Side-chain replacements in a nanobody against acetyl-CoA carboxylase

The target was acetyl-CoA carboxylase from an unclassified Nocardioides, possibly a single domain of it: MSKQQEVRAELAGNVYKILVSVGDEVNKGDQLIVLESMKMEIPVIAPKAGTVTAVNTSADSVIAEGDVLVVMEVPTD

The starting nanobody, numbered sequentially like the target, was: QVQLQESGGGLVQPGGSLRLSCAASGRALSEYNASWFRQAPGKEREFVAVALARGGRTFYADSVQGRFTVSRDDAKNTVYLQMNSLKPEDTAVYYCAIKEPGRRGPEYDYWGQGTQVTVSS

Backbone model:
Amino acid sequence: MSKQQEVRAELAGNVYKILVSVGDEVNKGDQLIVLESMKMEIPVIAPKAGTVTAVNTSADSVIAEGDVLVVMEVPTD
Amino acid sequence: QVQLQESGGGLVQPGGSLRLSCAASGRALSEYNASWFRQAPGKEREFVAVALARGGRTFYADSVQGRFTVSRDDAKNTVYLQMNSLKPEDTAVYYCAIKEPGRRGPEYDYWGQGTQVTVSS
Repeated sequence: MSKQQEVRAELAGNVYKILVSVGDEVNKGDQLIVLESMKMEIPVIAPKAGTVTAVNTSADSVIAEGDVLVVMEVPTD
Repeated sequence: QVQLQESGGGLVQPGGSLRLSCAASGRALSEYNASWFRQAPGKEREFVAVALARGGRTFYADSVQGRFTVSRDDAKNTVYLQMNSLKPEDTAVYYCAIKEPGRRGPEYDYWGQGTQVTVSS
């Protein structure tokens, strides 16, 4: 079985780069998105291995802390 | 060298259905992740659906989940997008695109030229 894993913004900022598309398989620690906040580039990291099922933002979008950026399908076992 | 050609677009009433086709030449589509994207006037291109090469899994944008179905016909080297319960918000140029299943990133390797879908009374 599998479950959905939301990957959320940990702080407000804007999206500098998107590094994945729906259907990509990623490993734990892979960068999914790079945010820009306070003139710093901040990578958003995959918390587990899995498949990207949604990318809920786009380059140059303004995002708030807590916004869902990526949804993944991850194994439950 | 791969060429992709979309077809099946047209004018349809709200609530109607269309099936888009994406036919490929040059390489077997079965070896690629195949996606549909769409772009409405004045908006950025957005993801619609993908059919993965491995395992045959499919994923959909939330806005089309339950209404659209992506499928493959490997014998015809063609990917389809069945669009049901169409809404005016679905009006866009629809593109198919493919990329190798192991390559991460937003960039697709090959793109079609697009087919117009217009949903209007």

All structures and binding changes described here were computed, not measured.

The first mutant, F59I, altered a CDR2 phenylalanine that lay against the target's Val22, Gly23, Thr51 and Thr53. With F59I in place, the binder was predicted to outbind the starting design, and it became the running best. Ile59 touched only Val22 and Thr53, so a compact aliphatic group may fit these small side chains better than a broad ring.

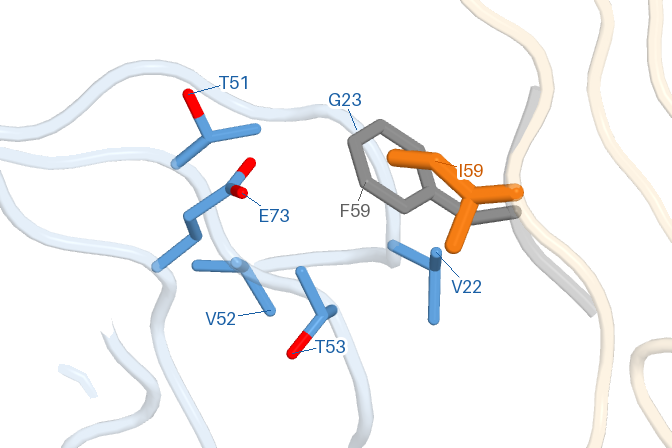
F59I, with the old side chain gray, the new one orange, and target residues including Val22 and Thr53 blue. In every panel, a dashed line is a polar contact in that particular model; the text goes by what most predictions agree on, which may be fewer bonds.

In N33H+P106V, CDR1's Asn33 had grazed the target's Gly23, and CDR3's Pro106 had rested on its Leu19. The pair was predicted to reduce affinity sharply compared with the running best. No reliable pose emerged, and neither replacement could be blamed individually.

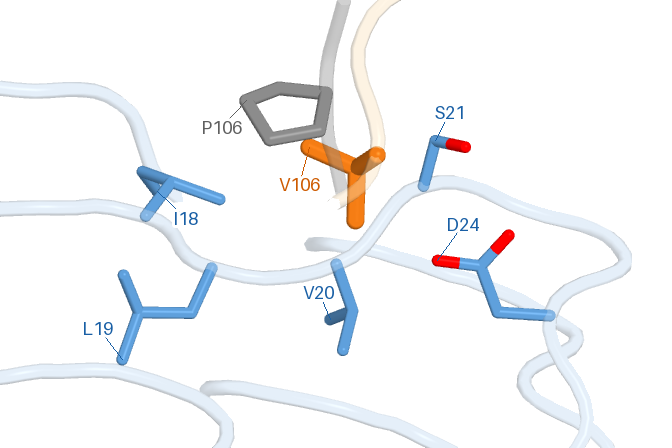
P106V overlaid on the earlier design's pose, near target Ile18, Leu19 and Ser21.

P106T changed only the proline that met the target's Leu19. Owing to this replacement, the modelled complex weakened. Thr106 contacted the target's Ile18 instead. Proline's ring restricts the backbone and offers a nonpolar surface, and both properties may have helped seat the loop on leucine.

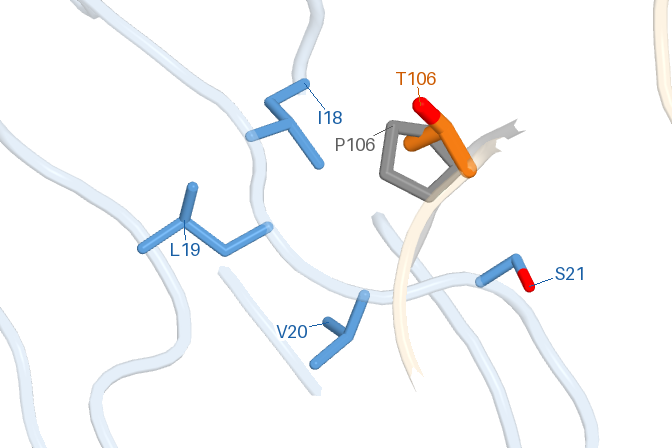
P106T beside target Ile18, Leu19, Val20 and Ser21.

R57Q+R104I replaced two arginines. In CDR2, Arg57 had formed a salt bridge with the target's Glu73. In CDR3, Arg104 had lain along the target's Asp24 and Val26, hydrogen-bonded to its Glu25 backbone and paired with its Asp30. For this mutant, predicted affinity rose, making it the running best. Gln57 hydrogen-bonded to Glu73, while Ile104 kept the Asp24 and Val26 contacts. Exposed salt bridges often barely repay the cost of displacing water, which may explain why these two were dispensable.

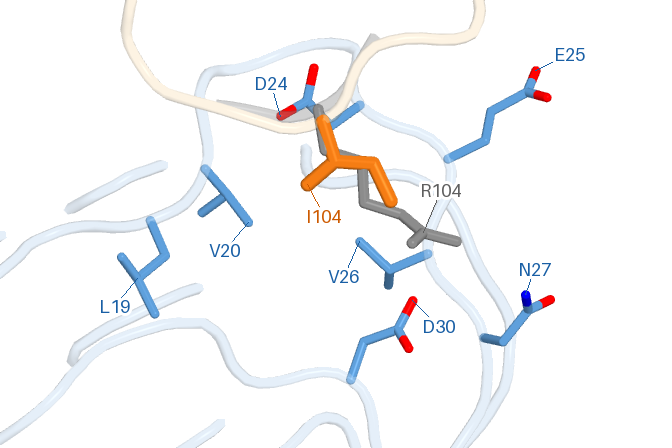
R104I among target residues including Asp24, Glu25, Val26 and Asp30.

A28S+G102K+D109F changed one CDR1 and two CDR3 residues, none in steady contact with the target. With all three in place, the binder was predicted to outbind the running best, and they were carried forward. Ser28 stayed clear, but Lys102 met the target's Glu25 and Phe109 its Ser21. The binder's Asn33 and Pro101 gained hydrogen bonds to the backbone of the target's Gly23 and Glu25, respectively, while its Lys99 and Gly105 lost theirs to Ser21. Adding a positive charge and removing a negative one plausibly suited this acidic surface.

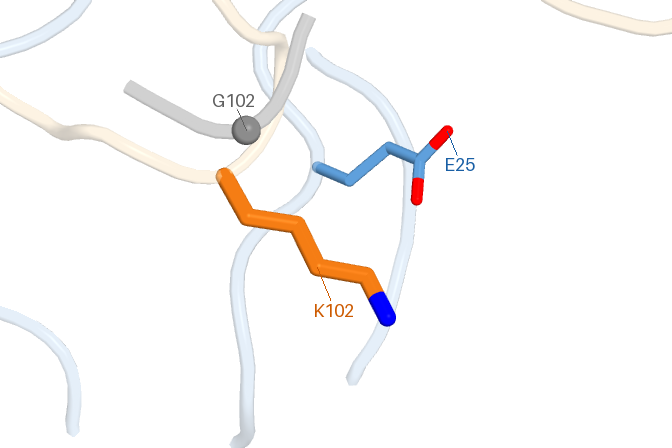
G102K beside target Glu25.

N33T replaced the asparagine now bonded to the target's Gly23 backbone. Compared with the running best, it was predicted to reduce affinity greatly. Thr33 made no steady contact, and the binder's Arg54 lost a salt bridge to the target's Glu25. Threonine may have lacked the reach of asparagine's amide.

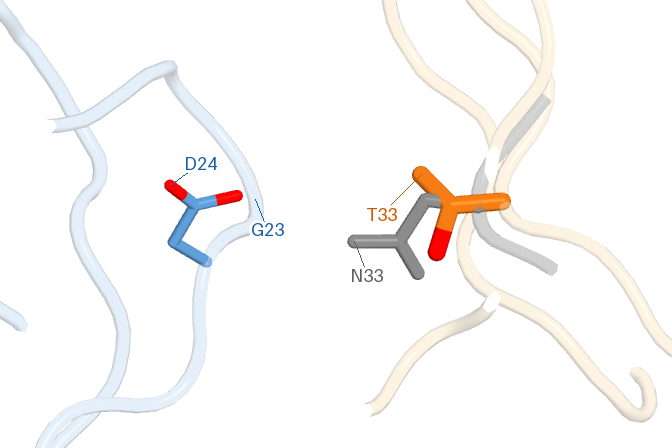
N33T near target Gly23 and Asp24.

K102G removed the lysine lying against the target's Glu25. Owing to this reversion, the computed complex weakened. Gly102 scarcely reached Glu25, and the binder's Ile104 lost a contact with the target's Val20. Lysine therefore seemed to contribute in its own right, perhaps through its charge or by steadying the loop.

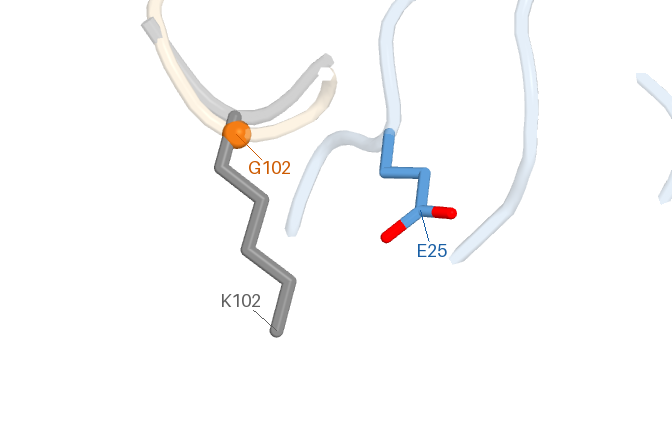
K102G beside target Glu25.

N33Y+Q57R+P106V altered the binder's hydrogen-bond partner for Gly23, a glutamine now only brushing the target's Glu73, and the proline on its Leu19. For this mutant, predicted affinity fell steeply relative to the running best. Tyr33 kept the Gly23 bond and Arg57 restored the salt bridge, but Val106 left Leu19, and the binder's Arg54 and Pro101 lost their hold on the target's Glu25. Good local contacts apparently could not offset losses elsewhere.

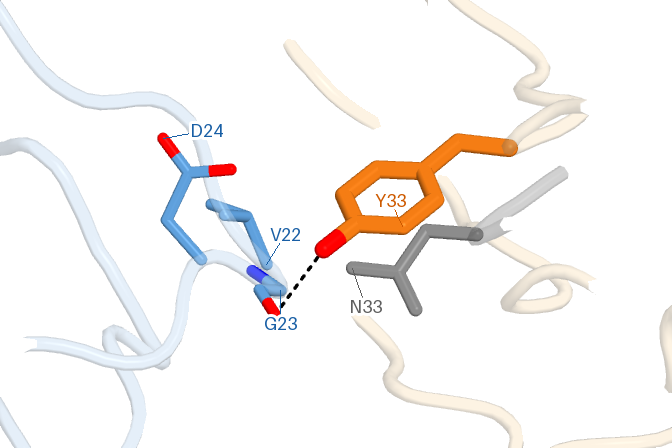
N33Y near target Val22, Gly23 and Asp24.

P101K+R103Y+P106W changed three CDR3 residues. Pro101 had lain against the target's Glu25 with a backbone hydrogen bond, Arg103 had skimmed its Asp24, and Pro106 had covered its Leu19. With these replacements, the binder was expected to underperform the running best by far. None of the new residues held a steady contact, and the binder's Lys102 and Ile104 lost contacts too. Removing two prolines may have undone the loop's shape.

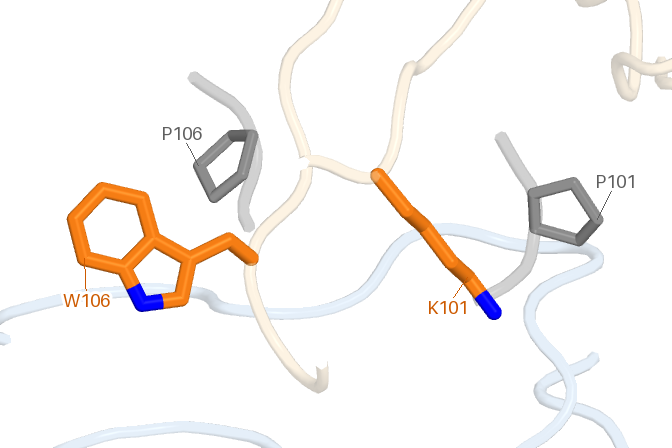
P101K and P106W, with the old binder overlaid on the new pose and no target residue close enough to draw.

In V50L+R103A+F109L, CDR2's Val50 had touched the target's Val22, Arg103 had been marginal at its Asp24, and Phe109 had rested on its Ser21. The combination was predicted to reduce affinity sharply. Leu50 still reached Val22 and Ala103 remained marginal, but Leu109 left Ser21, and the binder's Asn33 and Pro101 lost their hydrogen bonds. The missing ring was one possible cause, though not an isolated one.

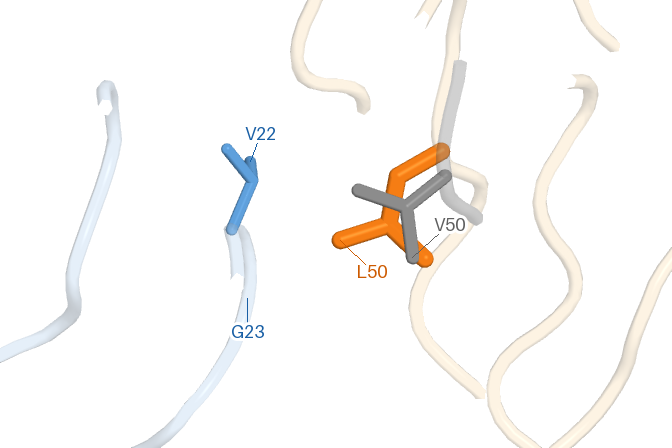
V50L near target Val22 and Gly23.

L52I+K99D replaced a CDR2 leucine against the target's Gly23 and a CDR3 lysine salt-bridged to its Asp24. Owing to the pair, the modelled complex weakened greatly, and no dependable pose was found. An aspartate facing Asp24 would be expected to repel it, although the branching of Ile52 could also have mattered.

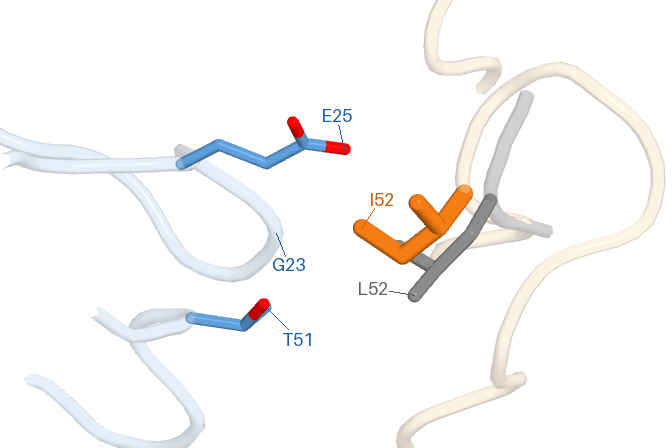
L52I overlaid on the earlier design's pose, near target Gly23, Glu25 and Thr51.

N33H, this time alone, replaced the amide bonded to the target's Gly23. For this mutant, predicted affinity fell far below that of the running best. His33 only brushed Gly23, and the binder's Arg54 and Pro101 lost their bonds to the target's Glu25. Together with the threonine result, this suggested that the site required asparagine's particular size and geometry, not polarity alone.

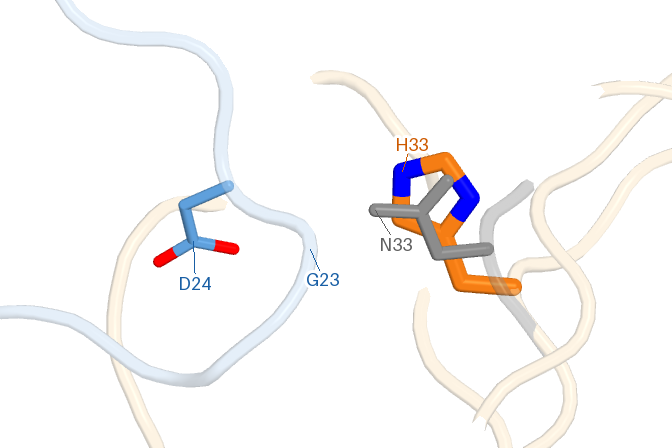
N33H near target Gly23 and Asp24.

P106A trimmed the proline resting on the target's Leu19. With alanine there, the binder was predicted to underperform the running best badly. Ala106 merely grazed the target's Ser21, and the binder's Val50, Leu52 and Ile104 each lost a contact. As with threonine, the leucine contact vanished, supporting the idea that proline both covered it and positioned the loop.

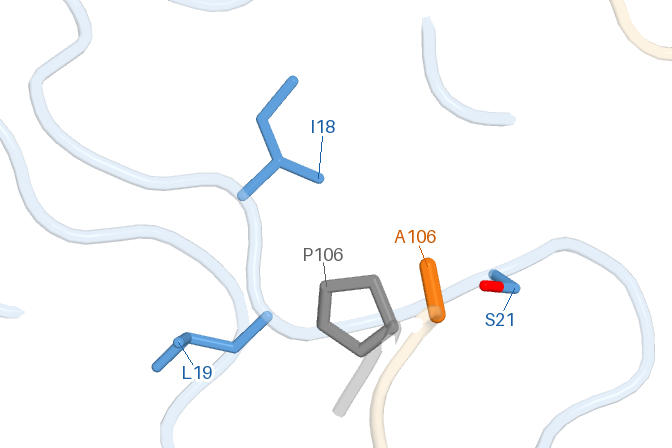
P106A near target Ile18, Leu19 and Ser21.

F109H exchanged the ring against the target's Ser21 for a smaller, polar one. Compared with the running best, it was predicted to reduce affinity greatly. His109 made no steady contact, and the binder's Ile104 shifted from the target's Leu19 and Val20 toward Val26. Since leucine had also missed Ser21, phenylalanine's broad nonpolar face probably mattered.

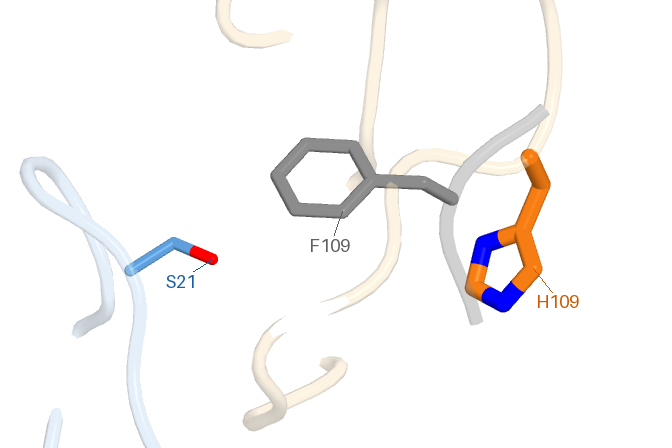
F109H near target Ser21.

N33Y+I104S replaced the asparagine bonded to the target's Gly23 and the isoleucine nestled against its Leu19, Val20 and Asp24. Owing to these replacements, the computed complex weakened severely. No trustworthy pose remained to explain why. Serine would offer little nonpolar surface, but tyrosine's bulk could equally have been responsible.

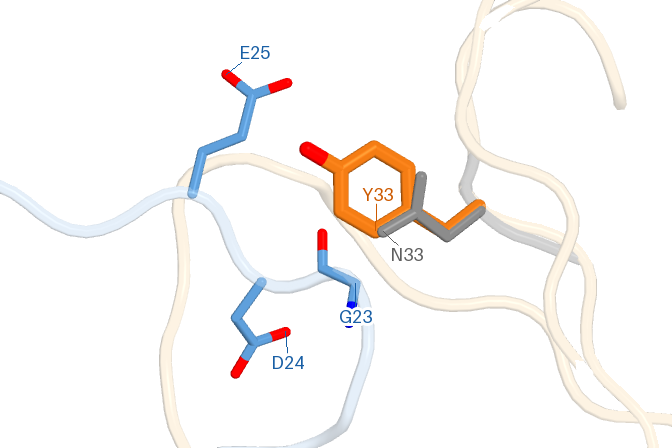
N33Y overlaid on the earlier design's pose, near target Gly23, Asp24 and Glu25.

G105I added a side chain to a CDR3 glycine whose backbone hydrogen-bonded to that of the target's Leu19. For this mutant, predicted affinity dropped steeply. Ile105 hardly touched Leu19, and neighbouring Ile104 lost it too. Glycine's small size and backbone freedom probably allowed the chains to approach closely.

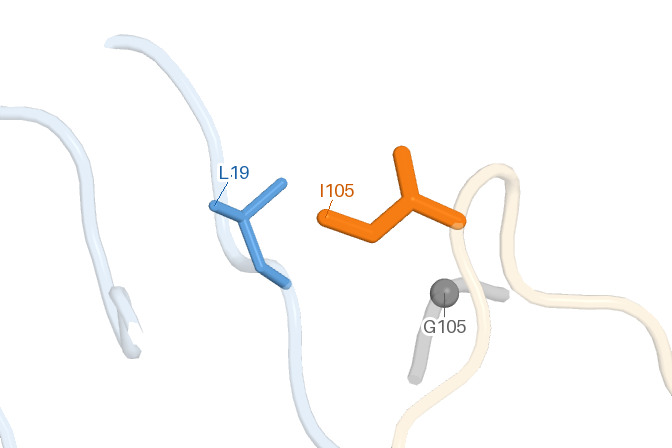
G105I beside target Leu19.

The best design overall carried A28S+R57Q+F59I+G102K+R104I+D109F. It had a confidently modelled interface and was predicted to bind far better than the start. Its sequence was: QVQLQESGGGLVQPGGSLRLSCAASGRSLSEYNASWFRQAPGKEREFVAVALARGGQTIYADSVQGRFTVSRDDAKNTVYLQMNSLKPEDTAVYYCAIKEPKRIGPEYFYWGQGTQVTVSS

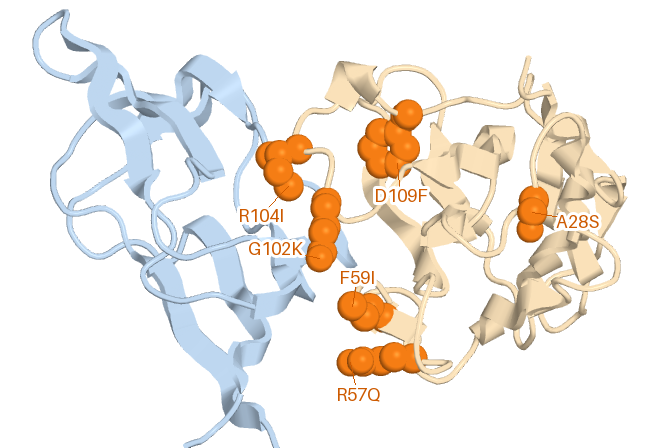
The final complex, with the target pale blue, the binder pale orange, and side chains differing from the start as orange spheres.

The predictions favored a binder that gripped the target from Leu19 to Glu25. Nonpolar binder residues covered much of this stretch: Ile104 and Pro106 at Leu19, Phe109 at Ser21, Phe47, Val50 and Ile59 around Val22, and Leu52 at Gly23. The binder's Asn33, Pro101 and Gly105 hydrogen-bonded to the target's backbone, while its basic Lys99, Arg54 and Lys102 faced the acidic Asp24 and Glu25. Salt bridges to the target's Asp30 and Glu73 appeared unnecessary.

Single replacements argued most clearly for keeping the binder's Asn33, Lys102, Gly105, Pro106 and Phe109, and for isoleucine over phenylalanine at 59. Less certainly, because they came in combinations, the predictions also disfavored an acid at 99, a small polar residue at 104 and loss of the proline at 101.